Student: How does an antibody grip a site where oily side chains lie among acidic and basic ones?

Tutor: It has to cover the oily part without burying charges that lack a partner. Here the site is a mostly helical surface on a bacterial nucleotidyltransferase. Every structure and binding effect we discuss is computed, not measured.

Student: The target sequence is: MTPRTLSRDDILAELRRLKPELSRRYGVNRMALFGSFAKGEARPGSDIDVVVELDEPDLFALVHIKEELESALRCSVDIIPYTELMNGFLKARIQREAVYV

The starting antibody Fv, numbered sequentially along each chain, is: VH: EVQLQESGPSLVKPSQTLSLTCSVTGDSVTKLLLSWIRKFPGNKLEYMGYIYDAGTINYHPSLKSRISITRDTSKNQYYLQLNSVTTEDTATYYCASLPRGVWGAGTTVTVSS VL: DIVLTQSPATLSVTPGDSVSLSCRASQSVSLSLHWYQQKSHESPRLLIKYADVLFSGIPSRFSGSGSGTDFTLSINSVETEDFGMYFCQQENPNSMTFGGGTKLEIK

That design is our first template. What happens with heavy-chain L33M plus light-chain Y50K? The leucine rests on target F60 and V63, the tyrosine on target R25, Y26 and H64.

Tutor: Predicted affinity falls, and the antibody sits differently. The methionine meets target L59, while the lysine forms salt bridges with target E56 and D58. Its charge may draw the antibody toward that acidic loop at the expense of the original contacts.

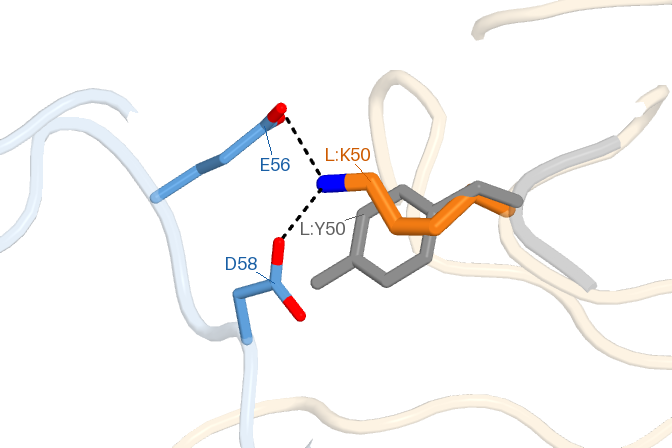
Light-chain Y50K near target E56 and D58, with the old binder laid onto the new pose; close-ups show old side chains gray, new ones orange and target residues blue. Only one of the repeated predictions is pictured each time, with dashes for its possible hydrogen bonds; a bond that most other predictions lack is treated as absent in the text.

Student: What about heavy-chain R100A with light-chain L31E? The arginine pairs with target E67 and E70, close to K66, and the leucine lies against target R24.

Tutor: Predicted binding is greatly reduced, and no reliable pose emerges. Alanine cannot form the arginine's salt bridges, a plausible cost, though the glutamate may share the blame.

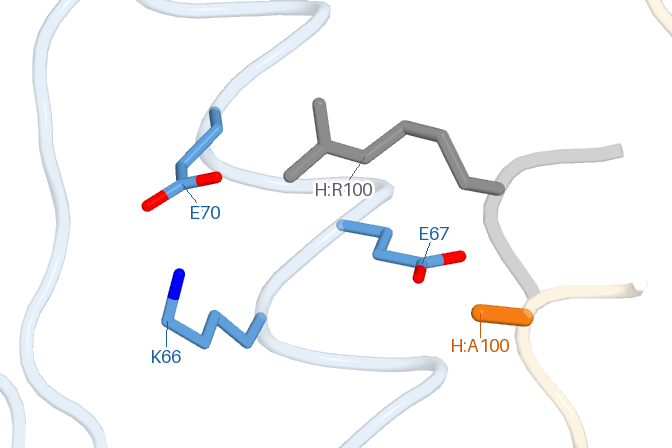
Heavy-chain R100A with target K66, E67 and E70.

Student: Light-chain D52 forms a salt bridge with target R24, and light-chain M96 touches target F60. Suppose they become D52W and M96S?

Tutor: This mutant is far less likely to bind, by the model, and its placement is uncertain. Tryptophan offers no opposite charge and serine little nonpolar surface, so either could be responsible.

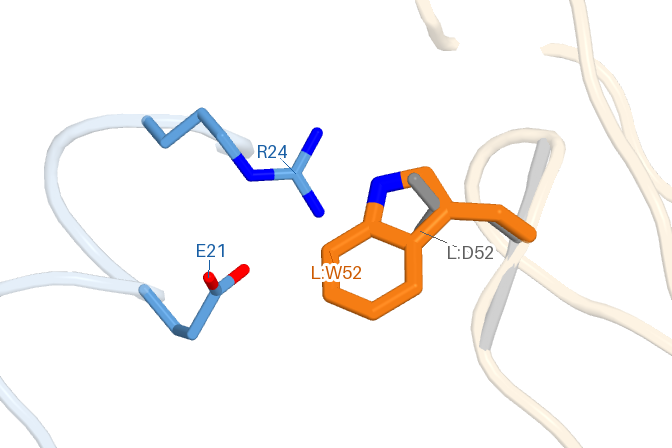
Light-chain D52W, laid onto the template's pose, with target E21 and R24.

Student: And light-chain Y50L with E91Y? We know the tyrosine's partners; the glutamate lies against target F60 and H64 and hydrogen-bonds to that histidine.

Tutor: Predicted affinity falls steeply. Without a trustworthy pose I can only guess, but a bulky ring at light-chain 91 may crowd target F60.

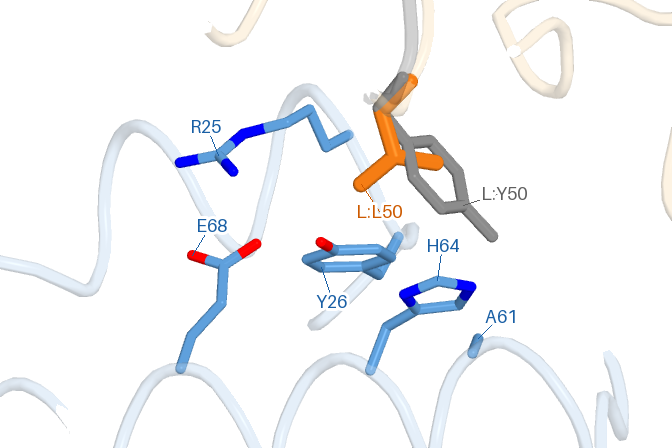
Light-chain Y50L, laid onto the template's pose, with target R25, Y26 and H64.

Student: How does heavy-chain L33I fare with light-chain P93Y? The leucine covers target F60 and V63, while the proline only grazes target D58 and F60.

Tutor: The pair is expected to reduce affinity. Isoleucine keeps the leucine's partners and adds target L59, but the tyrosine merely brushes target P57, and light-chain E91 no longer packs against target H64. Those contacts don't clearly explain the decline.

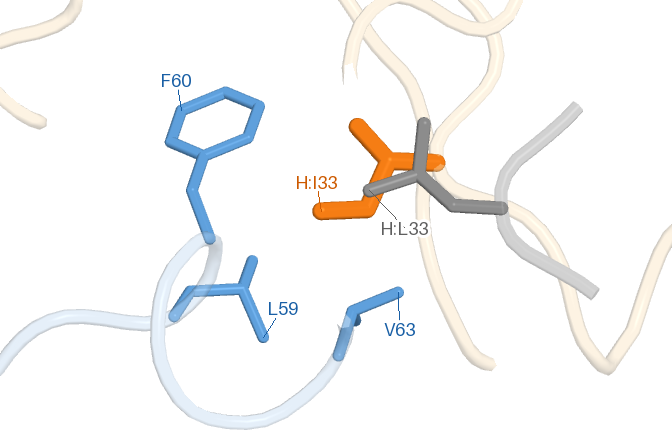
Heavy-chain L33I with target L59, F60 and V63.

Student: Heavy-chain Y50 touches target L59 and F60, and heavy-chain Y52 touches target L59 and V63. What do Y50H and Y52F do?

Tutor: Predicted binding is essentially unchanged, so the template stays. Histidine retains the F60 contact, and phenylalanine reaches L59, F60 and V63. Both keep a ring against the oily patch, suggesting that the hydroxyls matter little.

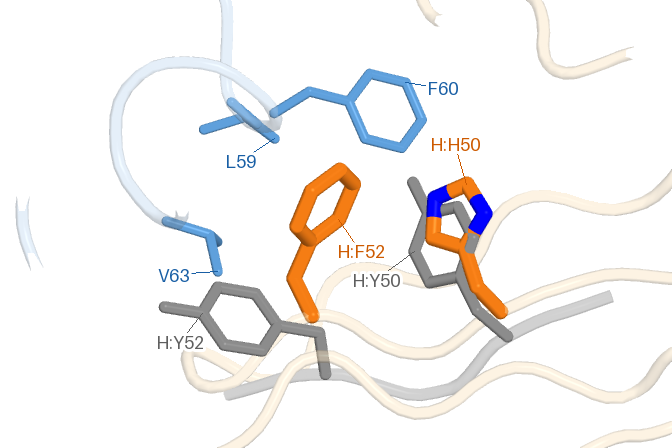
Heavy-chain Y50H and Y52F with target L59, F60 and V63.

Student: Take heavy-chain R100D with light-chain L31P, replacing the arginine at target E67 and E70 and the leucine at target R24.

Tutor: The mutant is much less likely to bind, by the model, and finds no dependable pose. Aspartate would face acids that repel it, and proline may distort its loop. Both mutants lacking the arginine also lack the leucine, so their effects can't be separated.

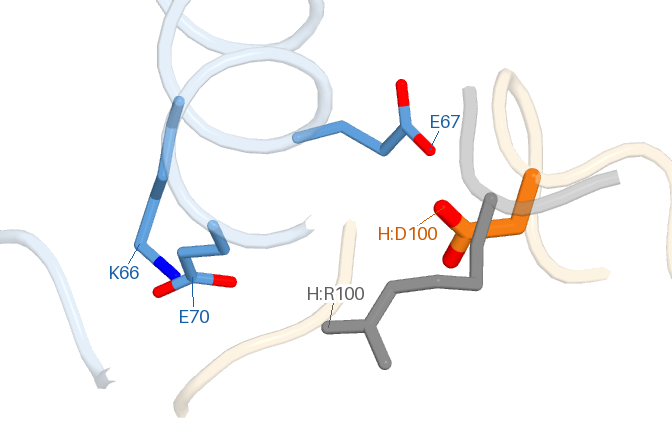
Heavy-chain R100D with target K66, E67 and E70.

Student: What of light-chain E91S with P93G? The glutamate meets target F60 and H64; the proline skims target D58 and F60.

Tutor: Predicted binding is reduced. Serine keeps only F60, and glycine makes a backbone hydrogen bond with target P57. The pose shifts, bringing more of the heavy chain onto the oily patch but breaking the bridge from light-chain D52 to target R24. Glycine's flexibility may permit that slide.

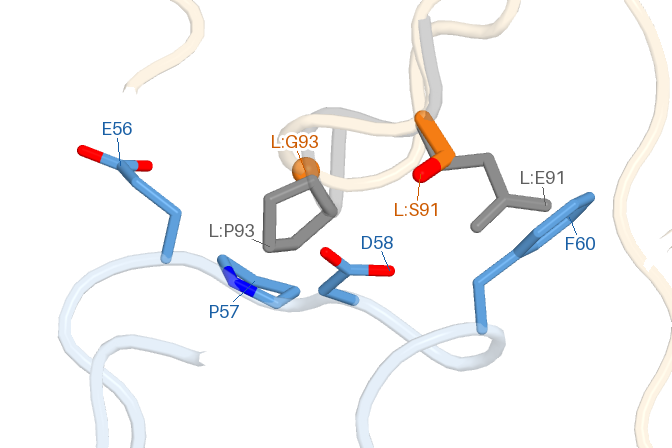
Light-chain E91S and P93G near target E56, P57, D58 and F60, with the old binder laid onto the new pose.

Student: Heavy-chain P99 sits on target V63 and H64, and light-chain M96 on target F60. What follows from P99V and M96V?

Tutor: Predicted affinity rises, and this becomes the template. Both valines keep the old contacts, heavy-chain V99 also reaches target E67, and heavy-chain L33 picks up target L59. Compact branched side chains may fit this nonpolar surface more snugly, though neither change earns the credit alone.

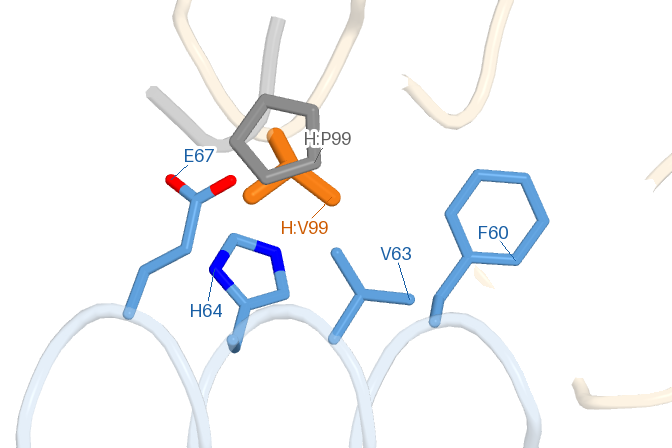
Heavy-chain P99V with target F60, V63, H64 and E67.

Student: From there, consider heavy-chain V99N and light-chain D52N. The valine touches target V63, H64 and E67, and the aspartate pairs with target R24.

Tutor: These changes are expected to reduce affinity sharply, and the model can't place the antibody with confidence. One asparagine would bring a polar amide against V63; the other removes the charge that complements R24. Either could be costly.

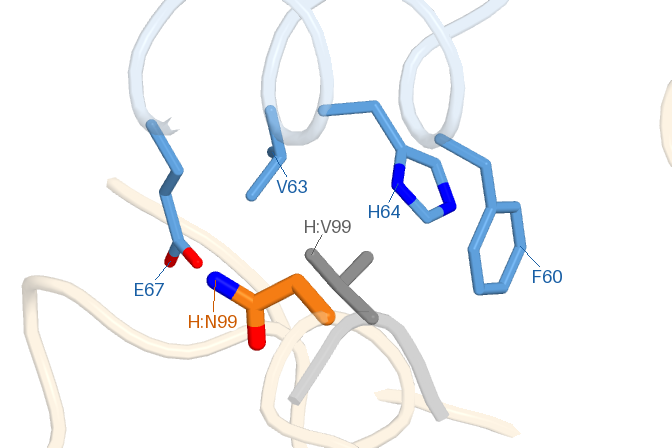
Heavy-chain V99N, laid onto the template's pose, with target F60, V63, H64 and E67.

Student: How about heavy-chain S35W and Y52Q? The serine has no stable contact, while the tyrosine covers target L59 and V63.

Tutor: This mutant is less likely to bind, by the model. Tryptophan reaches target F60, but glutamine holds only L59, which heavy-chain L33 now loses. The added ring apparently doesn't make up for poorer coverage nearby.

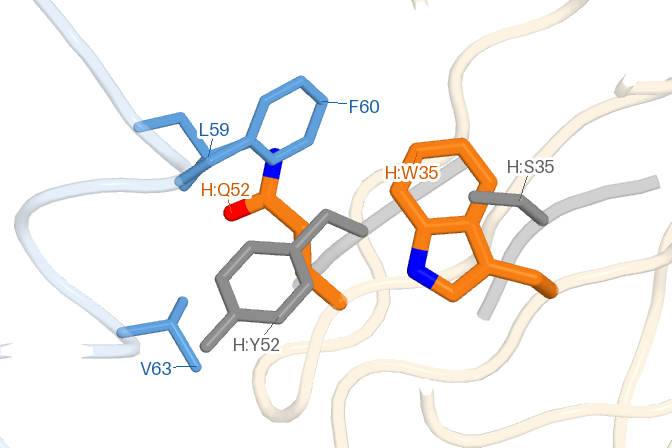
Heavy-chain S35W and Y52Q with target L59, F60 and V63.

Student: And heavy-chain L33F with Y52D? The leucine now spans target L59, F60 and V63, and the tyrosine shares L59 and V63.

Tutor: Predicted affinity falls a long way. Phenylalanine preserves the leucine's contacts, but aspartate makes no lasting contact. A short, charged side chain probably leaves the oily patch uncovered, though the phenylalanine's bulk could also hurt.

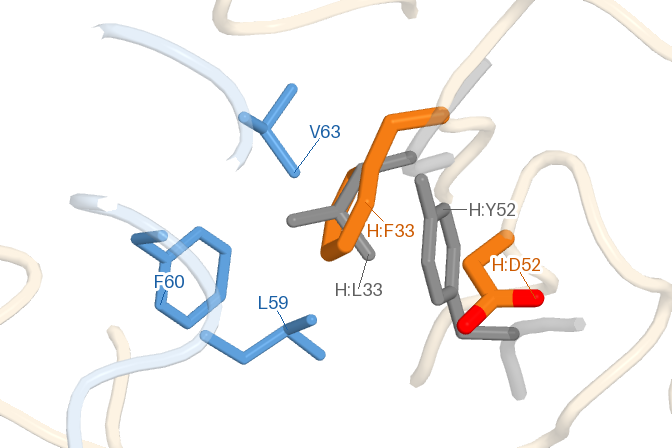
Heavy-chain L33F and Y52D with target L59, F60 and V63.

Student: Light-chain N92 has no regular partner, and light-chain P93 rests on target D58 in this template. What do N92H and P93R bring?

Tutor: Predicted binding is improved, and both are carried forward. Arginine forms a salt bridge with target E56, while histidine lightly touches target E56 and D58. Light-chain N94 also gains a hydrogen bond to the backbone of target L59. Matching the acidic loop's charge is the likeliest benefit, even though light-chain K49 now lies near the similarly charged target R25.

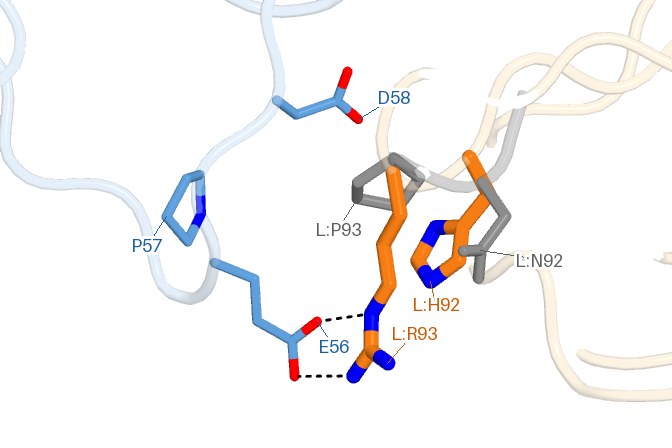
Light-chain N92H and P93R with target E56, P57 and D58.

Student: Suppose we combine heavy-chain Y52R and light-chain L31G, replacing the ring on target L59 and V63 and the leucine on target R24?

Tutor: Predicted binding is severely reduced. Arginine hardly reaches L59, and glycine loses hold of R24. Both give up packing, and a positive charge seems poorly suited to a nonpolar surface near target K66.

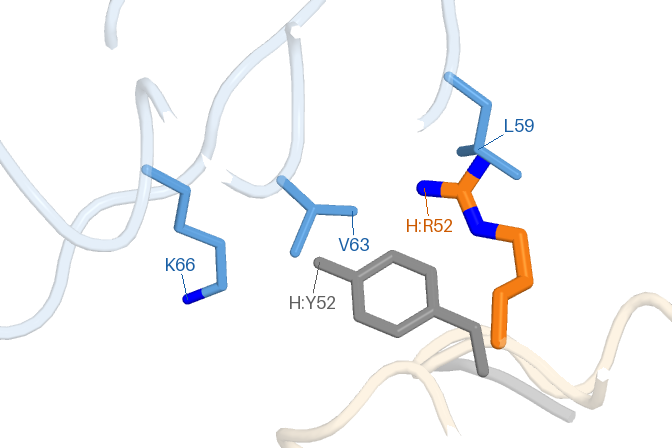
Heavy-chain Y52R with target L59, V63 and K66.

Student: What about heavy-chain Y50F with light-chain Y50S? The first tyrosine lies on target L59 and F60, the second on target R25, Y26 and H64.

Tutor: Predicted affinity holds about level, and the template is kept. Phenylalanine retains both partners. Serine keeps only R25, but light-chain K49 gains a salt bridge with target E68, which may compensate. So the light-chain ring looks replaceable, at least in this setting.

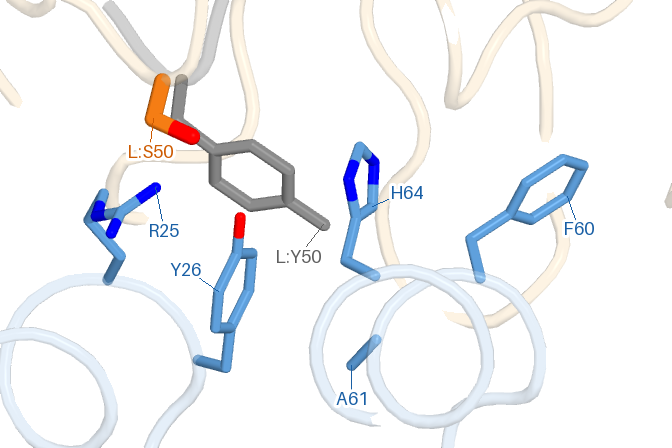
Light-chain Y50S with target R25, Y26, F60, A61 and H64.

Student: And light-chain F55H with E91S? The phenylalanine has no consistent target contact; the glutamate touches target F60 and hydrogen-bonds to target H64.

Tutor: Together they are expected to enhance affinity, and they join the template. The histidine stays clear of the target. Serine keeps F60 without the hydrogen bond, and heavy-chain Y50 loses its F60 contact, so contacts alone don't explain the gain. Removing a charge beside an oily ring may help. E91S fared differently alongside P93G, so its partner or the surrounding template probably matters.

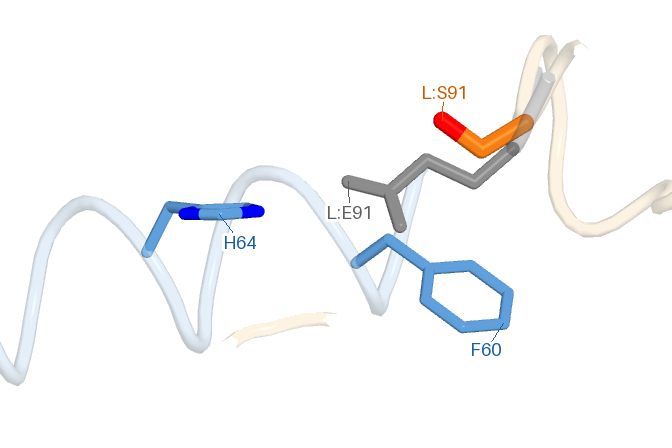
Light-chain E91S with target F60 and H64.

Student: Heavy-chain V99 now touches target V63 and H64, and light-chain R93 pairs with target E56. What happens with V99A and R93G?

Tutor: Predicted affinity falls heavily. Alanine keeps only V63, and glycine just skims target P57 and D58. Losing both packing and a salt bridge probably accounts for it.

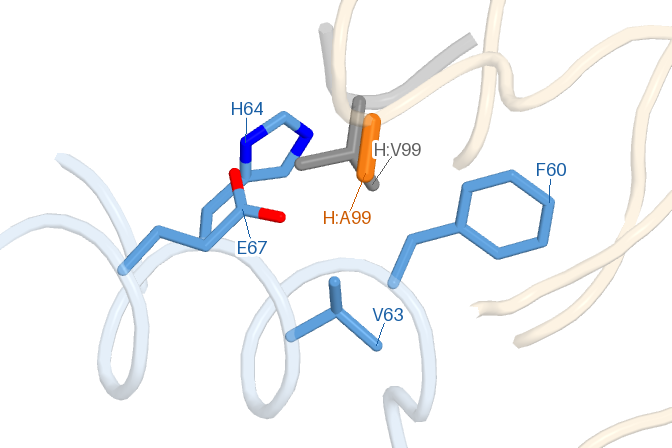
Heavy-chain V99A with target F60, V63, H64 and E67.

Student: Which design comes out best overall?

Tutor: The template carrying heavy-chain P99V and light-chain F55H, E91S, N92H, P93R and M96V. It is far more likely to bind than the start, by the model, and its predicted interface is confident.

Its sequence is: VH: EVQLQESGPSLVKPSQTLSLTCSVTGDSVTKLLLSWIRKFPGNKLEYMGYIYDAGTINYHPSLKSRISITRDTSKNQYYLQLNSVTTEDTATYYCASLVRGVWGAGTTVTVSS VL: DIVLTQSPATLSVTPGDSVSLSCRASQSVSLSLHWYQQKSHESPRLLIKYADVLHSGIPSRFSGSGSGTDFTLSINSVETEDFGMYFCQQSHRNSVTFGGGTKLEIK

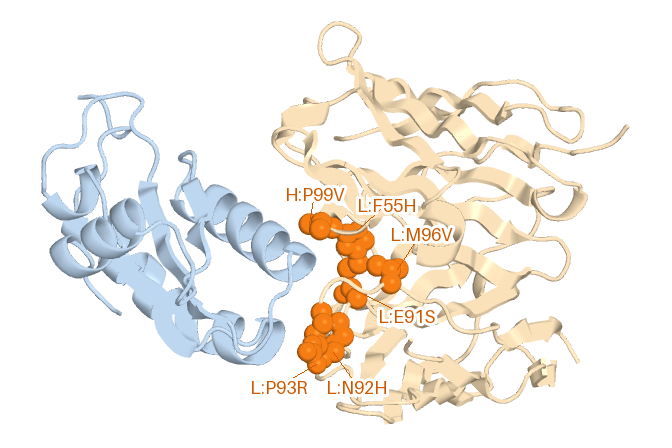
The final complex, with the target pale blue, the binder pale orange and side chains that differ from the start as orange spheres.

Student: So what does this target want from a binder?

Tutor: The predictions favor nonpolar cover over target L59, F60 and V63: leucine at heavy-chain 33, rings at heavy-chain 50 and 52, and valines at heavy-chain 99 and light-chain 96, with a small serine at light-chain 91. Around that center they favor opposite charges: heavy-chain R100 for target E67, light-chain R93 for target E56, and light-chain D52 for target R24, where light-chain L31 also packs.

Since changes came in pairs, each single preference remains an inference. Still, the predictions argue against removing those salt bridges, putting glutamine or a charge at heavy-chain 52, shrinking heavy-chain 99 or making it polar, and placing glycine at light-chain 31 or 93.